# Design review: an antibody Fv against an eL8/eL30/eS12/Gadd45 domain protein

The target is the ribosomal protein eL8/eL30/eS12/Gadd45 domain-containing protein from Alicyclobacillaceae.

Target sequence: MYQRVKKQQRRTVGTSSTLRAIERDRISEVYIARDVDRHVLNPVIAICKEKGVKINWVDCQGALGAACGMKLATSTVGFLRDDV

Starting Fv, numbered sequentially along each chain: VH: EVQLVESGGGLVQPGGSLRLSCAASGFTINTYTMHWVRQAPGKGLEWVASILARYDFTSYADSVKGRFTISADTSKNTAYLQMNSLRAEDTAVYYCARDRGSTLSKRGDGTGMDYWGQGTLVTVSS VL: DIQMTQSPSSLSASVGDRVTITCRASQSVLNDLAWYQQKPGKAPKLLIYSATKLQSGVPSRFSGSRSGTDFTLTISSLQPEDFATYYCQQDFGDYTFGQGTKVEIK

Predicted starting complex, target first:
């Protein structure tokens, strides 16, 4: 899980940018941390289901942030589609 | 014709609260991202907050997080900005704006803000 | 946090001149960049969306281009009504405006 995130350069990091990219039909799949309040994640989950975007659950936002080379934790990462 | 009309601006003391309204006509706001953008006197444009009501997507500039709340009442076709704990640096003209495209339309690129209201002035002063 | 660096902050030009305004994003924003025109006391007006696409009703003398993270607004032949302040704005991450470019008549 985290190895794929570390290797993927064409991505969105953070909830706001990932949500916007999903809305614009640019995201093939997302990675979402389980240790975040479900109410914070509900909008991402809702739009992923409506748009048919695959959700990959990971254990913690600290590790997800680190996989992106970030000092701070992140709850959400999106992989950009190859054709965008 | 698409129109956005802001209201609710005025003079308020520091630490006070104010609620701005953006009444929309000519489209339904539910599937458009709506924005508040402000401009302090003699300064540039600063994005404040956005809402896409269909998915309850809200986002805020760091300068207003925890103090401002954007919301929408789709039955009134109106967006709101609740501003609490106001500071002198919040003094600005506040514009309401709409994203160019509906989220129900196929989108590939960014859309920009194609319709703007006239602005409403908020002055935070002792 | 995506920074938008706009240049120049102001310029003076004559009617008929070719005017170029640039914005640089601190990271990739794809084509998610818009250009706005604002006249004193008025709301901004969208000129260019998606980096290169002309908004309906905007004269064809306005154009936008992209090279990586560098974006350019060009006015091919400046008209008297084009004296205004111009802003770029990315909408990939959140919604960040450049600081503006004031275009004045010489």
């Amino acid at each position: 899980m985290y190895q794929r995130v570390k290797k993927q350069q064409r991505r969105t990091v953070g909830t706001s940018s990932t949500l916007r990219a999903i809305e614009r039909d640019r995201i093939s799949e997302v990675y979402i941390a389980r240790d975040v309040d479900r109410h914070v994640l509900n909008p991402v989950i809702a739009i992923c289901k409506e748009k048919g975007v695959k959700i990959n659950w990971v254990d913690c936002q600290g590790a997800l942030g680190a996989a992106c080379g970030m000092k701070l934790a992140t709850s959400t990462v999106g992989f950009l589609r190859d054709d965008v | 014709e698409v129109q956005l009309v802001e209201s609710g601006g005025g003079l308020v003391q520091p630490g006070g609260s104010l609620r701005l309204s953006c009444a929309a006509s000519g489209f339904t706001i539910n599937t458009y991202t709506m924005h508040w953008v402000r401009q302090a006197p003699g300064k540039g444009l600063e994005w404040v907050a956005s809402i896409l009501a269909r998915y309850d997507f809200t986002s805020y500039a760091d300068s207003v997080k925890g103090r401002f709340t954007i919301s929408a009442d789709t039955s009134k076709n109106t967006a709101y900005l609740q501003m609490n704990s106001l500071r002198a640096e919040d003094t600005a003209v506040y514009y309401c704006a709409r994203d160019r495209g509906s989220t129900l339309s196929k989108r590939g690129d960014g859309t920009g803000m194609d319709y703007w209201g006239q602005g409403t002035l908020v002055t935070v002063s002792s | 946090d995506i920074q938008m660096t706009q240049s120049p902050s102001s310029l003076s030009a004559s009617v008929g001149d070719r005017v170029t305004i640039t914005c640089r994003a601190s990271q990739s924003v794809l084509n998610d960049l818009a250009w706005y025109q604002q006249k004193p006391g008025k709301a901004p007006k969208l000129l260019i969306y998606s980096a290169t696409k002309l908004q309906s009703g905007v004269p064809s003398r306005f154009s936008g281009s992209r090279s990586g993270t560098d974006f350019t607004l060009t006015i091919s032949s400046l008209q008297p009504e084009d004296f205004a302040t111009y802003y770029c704005q990315q909408d990939f991450g959140d919604y960040t405006f450049g600081q503006g470019t004031k275009v004045e008549i010489k």

Every structure and binding outcome here is predicted by computation, and none has been measured.

## Variant 1

Heavy Y55F with light D91T/G93T is predicted to impair binding severely. In the starting baseline, heavy Y55 hydrogen-bonds to target E50, light D91 forms a salt bridge with target R24, and the light G93 backbone bonds to target R20. The variant cannot be placed reliably, so removal of the hydroxyl and the charge is only a plausible explanation.

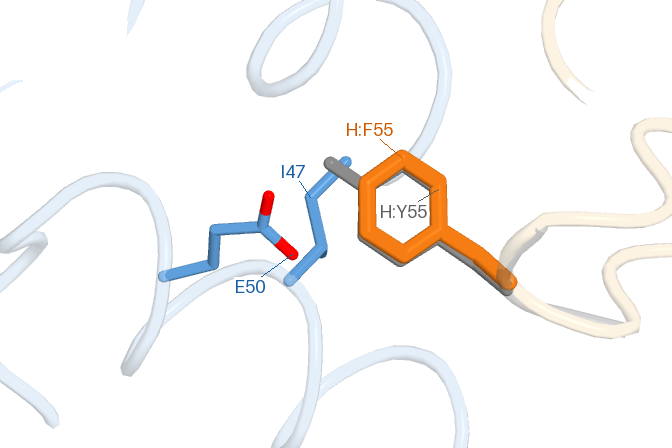
Heavy Y55F is overlaid on the earlier pose near target I47 and E50, with the old side chain gray, the new orange and target residues blue. Each close-up shows one of several predicted models, with close polar atoms joined by dashes; the text follows the consensus of the predictions, so the two can differ.

## Variant 2

Heavy T33W is predicted to improve binding. Threonine at this CDR-H1 position only grazes target E23, whereas tryptophan hydrogen-bonds to it and rests against target L19 and R20. The indole probably suits this mixed surface by offering both a broad nonpolar face and an NH donor. This variant becomes the baseline.

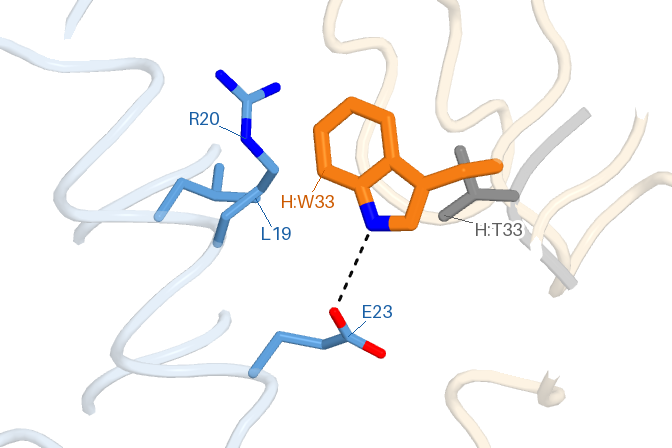
Heavy T33W is shown with target L19, R20 and E23.

## Variant 3

Heavy S59T/G110N with light F92T is a much better predicted binder. In CDR-H3, heavy N110 packs against and hydrogen-bonds to target R24, where glycine has no stable contact. The other swapped positions touch the target only lightly, before and after. Target R20 gains salt bridges to heavy D99 and light D91, and trades a backbone bond from light G93 to D91. Closer engagement of both arginines may explain the gain, though no swap is isolated. All three carry forward.

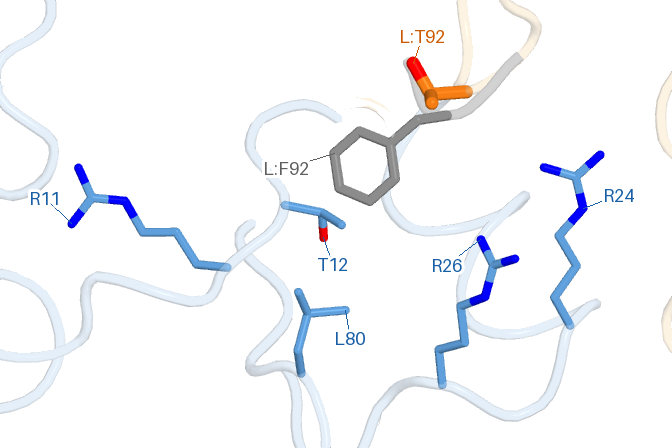
Light F92T is shown with target R11, T12, R24, R26 and L80.

## Variant 4

Predicted binding is reduced by heavy Y55V/T59L/N110E. In CDR-H2, heavy Y55 covers target P43, A46 and I47 and bonds to E50, while valine reaches only P43. Heavy E110 gives up asparagine's hydrogen bond to target R24 despite its complementary charge, and heavy L59 loses a faint contact with target S16. The first two losses seem the likelier causes.

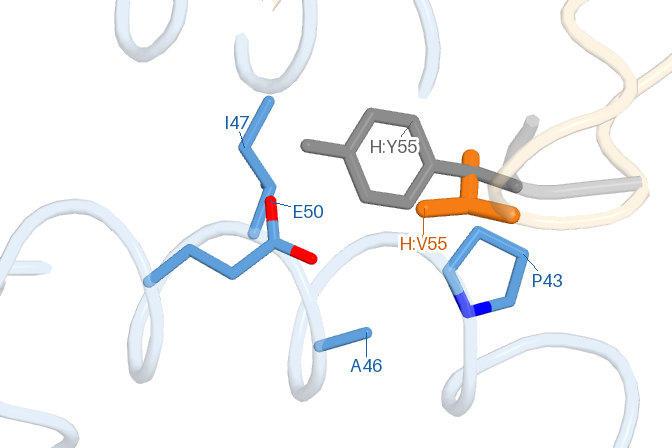
Heavy Y55V appears with target P43, A46, I47 and E50.

## Variant 5

Heavy T103S with light Y95W leaves predicted binding essentially unchanged. Serine retains threonine's packing against target E23 and adds a hydrogen bond, while tryptophan lies against target R20 as tyrosine does. These conservative swaps appear to preserve the existing roles, and neither is kept.

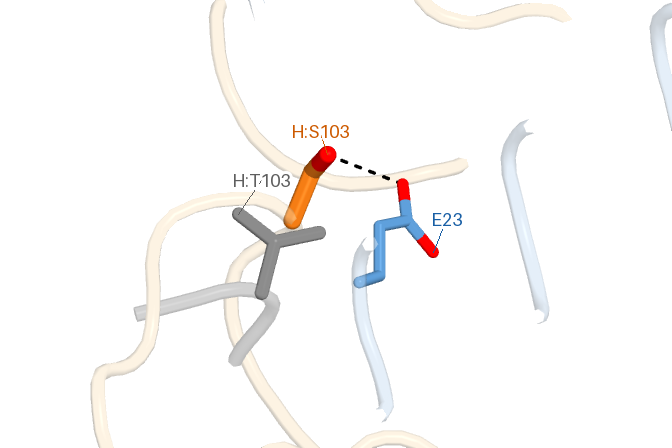
Heavy T103S appears beside target E23.

## Variant 6

Heavy Y55D/F57S is predicted to be very harmful. Together, the original CDR-H2 rings cover target T15, S16, L19, P43, A46 and I47, but their small polar replacements merely brush P43. The pose shifts, and heavy W33 leaves target L19. Lost hydrophobic burial is the likely cost.

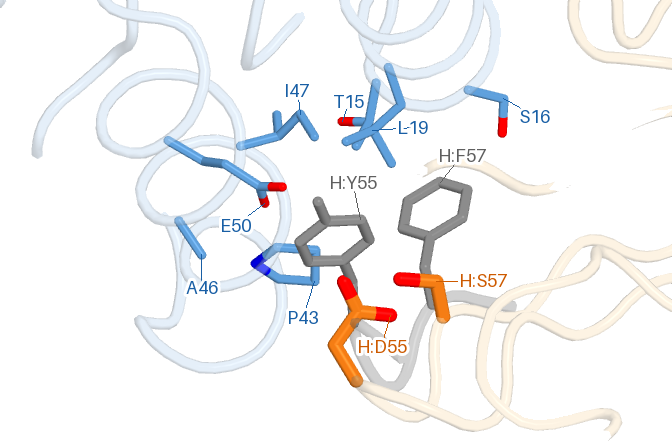
Heavy Y55D/F57S is shown with target residues including L19, P43, I47 and E50.

## Variant 7

Heavy Y55R/T103D with light D91N is a far poorer predicted binder. No dependable pose emerges, leaving only the old contacts to reason from. The swaps remove the ring lying on target P43, A46 and I47, put an acid where threonine meets target E23, and neutralize a partner of target R20 and R24. Any of these could contribute.

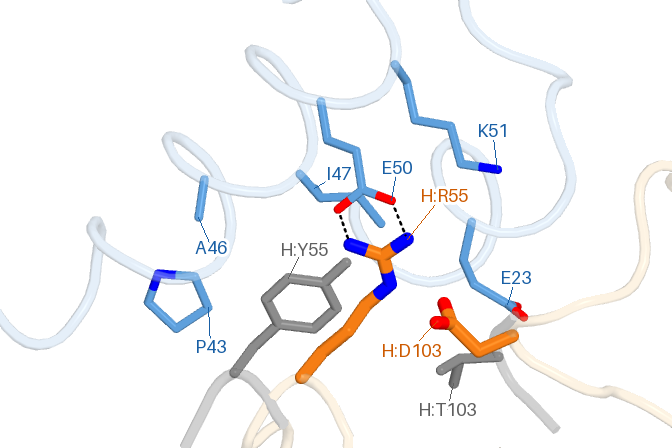
Heavy Y55R/T103D is shown with target residues including E23, P43, I47 and E50.

## Variant 8

Alone, heavy T103S is predicted to be harmless, with no clear gain. Either side chain sits against target E23, suggesting that threonine's methyl group matters little here. Light Y95 picks up a hydrogen bond to target R20 without evident benefit, and the baseline keeps threonine.

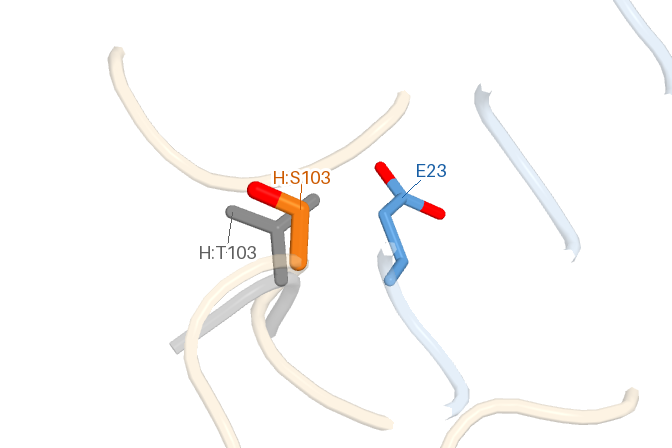
Heavy T103S is drawn with target E23.

## Variant 9

Predicted binding is sharply reduced with heavy F57L/K106I. Leucine keeps phenylalanine's contacts with target L19 and P43 but misses T15 and S16. Heavy position 106 stays peripheral, skimming target K51 instead of D25. The smaller footprint at heavy 57 is the more visible explanation, although the swaps are not separated.

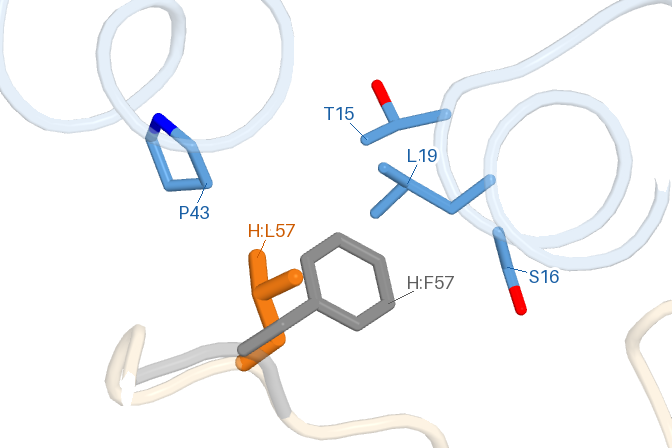
Heavy F57L is drawn with target T15, S16, L19 and P43.

## Variant 10

Light G93N is predicted to impair binding. This CDR-L3 position keeps its backbone bond to target S16 and adds packing against S17, while the heavy T103 backbone gains a bond to target K51. These contacts do not account for the decline.

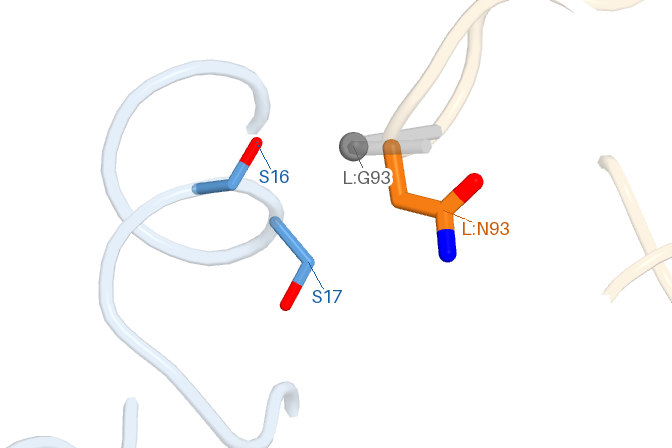
Light G93N appears with target S16 and S17.

## Variant 11

Heavy L52Q/F57L with light D32P is predicted to be strongly harmful. Heavy Q52 turns a glancing contact with target E23 into a hydrogen bond, but heavy L57 loses target T15, S16 and P43. In CDR-L1, proline touches target R26 but cannot replace aspartate's salt bridges to R24 and R26. The pose shifts, and heavy W33 and Y55 lose packing. New heavy-chain bonds to target R24 apparently fail to compensate.

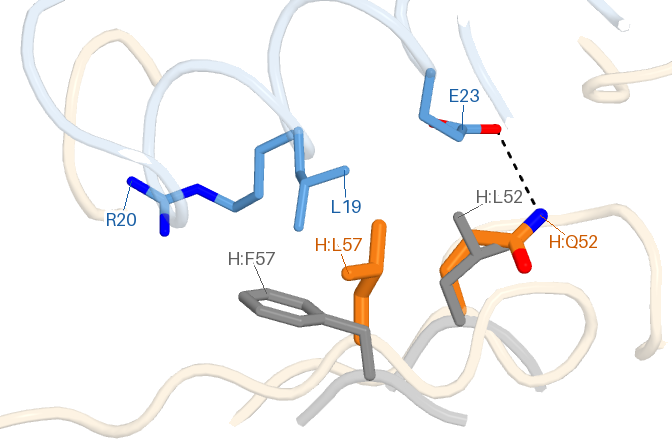
Heavy L52Q/F57L is shown with target L19, R20 and E23, with the old binder overlaid on the new pose.

## Variant 12

Heavy D99G with light G93N is predicted to be helpful. Glycine surrenders a CDR-H3 salt bridge to target R20, and light N93 packs against target S17 instead of bonding to S16. Heavy T59 now hydrogen-bonds to target S16. Target R20 gains a bond to the heavy N110 backbone while losing some light-chain contact.

Because light G93N alone is a poorer predicted binder, the gain appears to depend on heavy D99G, perhaps through freedom for the loops to resettle. Heavy D99G is untested alone, and both swaps enter the baseline.

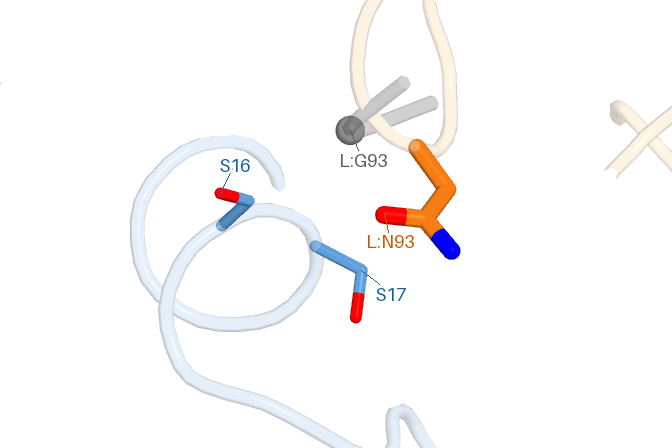
Light G93N is drawn beside target S16 and S17.

## Variant 13

Light D32T/Y95I is a much poorer predicted binder. Light T32 still lies against target R24 but lacks the salt bridges to R24 and R26, while light position 95 remains marginal to target R20. Light D91 also loses its bridge to that arginine. Weaker charge pairing probably outweighs a new hydrogen bond from light N31 to target R26.

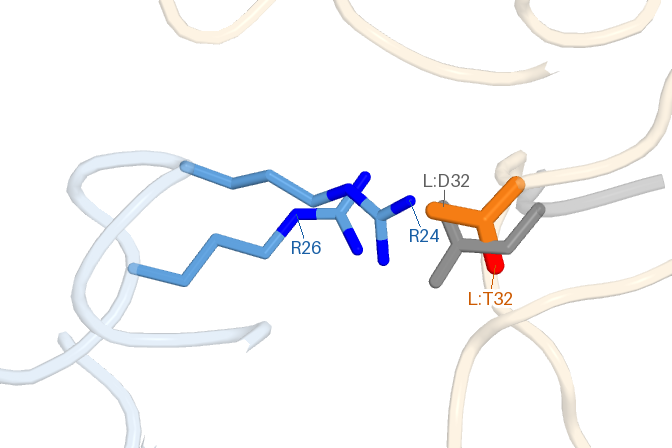
Light D32T is shown with target R24 and R26.

## Variant 14

Heavy T103S/T111K is predicted to impair binding greatly. Serine keeps the contact with target E23 and is tolerated on an earlier baseline, so suspicion falls on lysine. Where heavy T111 scarcely meets target R24, lysine presses against it and brings positive charge near target R26. Heavy N110 also loses hydrogen bonds to target R20 and R24.

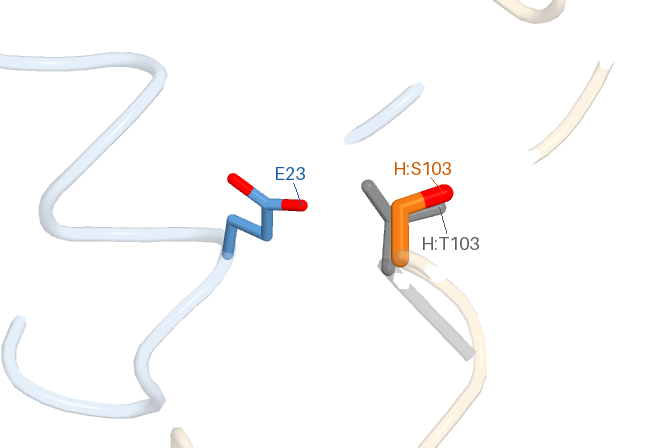
Heavy T103S is shown next to target E23.

## Variant 15

With heavy R54K/F57V and light L30G, predicted binding is greatly reduced. Lysine preserves the salt bridge to target E50, but valine retains only target L19 from phenylalanine's patch, and glycine abandons leucine's contact with target R26. Heavy W33, Y55 and T59 lose contacts too, so diminished packing is a reasonable explanation.

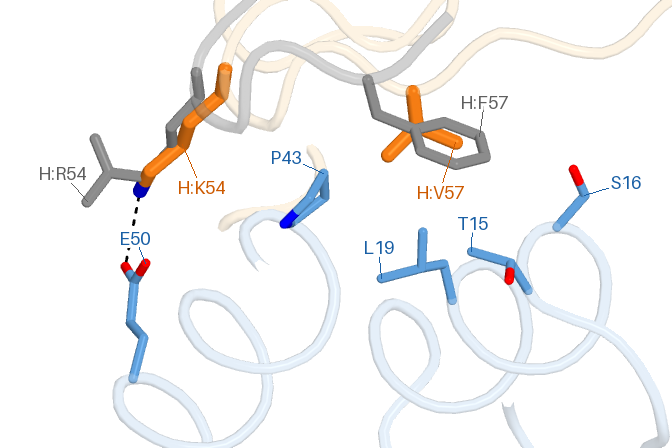
Heavy R54K/F57V appears with target T15, S16, L19, P43 and E50.

## What the predictions favor

The best design is variant 12, a far better predicted binder than the start. It carries heavy T33W/S59T/D99G/G110N and light F92T/G93N.

Final sequence: VH: EVQLVESGGGLVQPGGSLRLSCAASGFTINTYWMHWVRQAPGKGLEWVASILARYDFTTYADSVKGRFTISADTSKNTAYLQMNSLRAEDTAVYYCARGRGSTLSKRGDNTGMDYWGQGTLVTVSS VL: DIQMTQSPSSLSASVGDRVTITCRASQSVLNDLAWYQQKPGKAPKLLIYSATKLQSGVPSRFSGSRSGTDFTLTISSLQPEDFATYYCQQDTNDYTFGQGTKVEIK

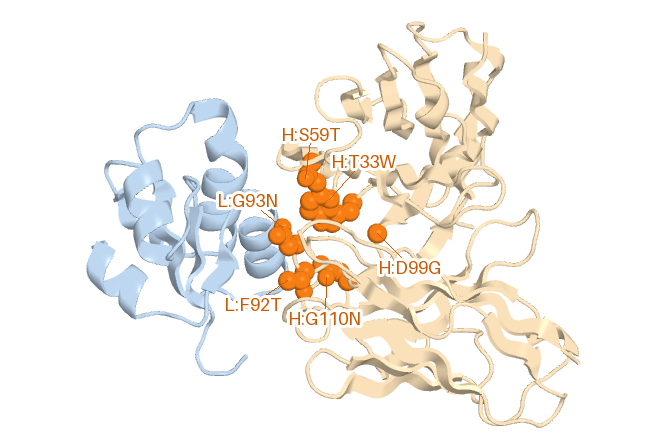
The whole final complex shows the target in pale blue and the binder in pale orange, with side chains that differ from the start as orange spheres.

The predictions favor large aromatics against the target's helices: heavy W33 on target L19 and R20, heavy F57 across target T15, S16, L19 and P43, and heavy Y55 on target P43, A46 and I47. Heavy R54 and Y55 also give target E50 a positive charge and a hydroxyl partner. Of these positions, only heavy 33 is tested in isolation.

Target R20, R24 and R26 are best matched by the acids light D32 and D91, supported by hydrogen bonds from heavy N110 and packing from light L30. Small hydroxyl side chains suit heavy 59 and 103, and light N93 is favored only alongside heavy G99.

The modelled results argue against shrinking the CDR-H2 aromatics, neutralizing light D32 or D91, or placing positive charge near target R26, although each warning rests on combined swaps.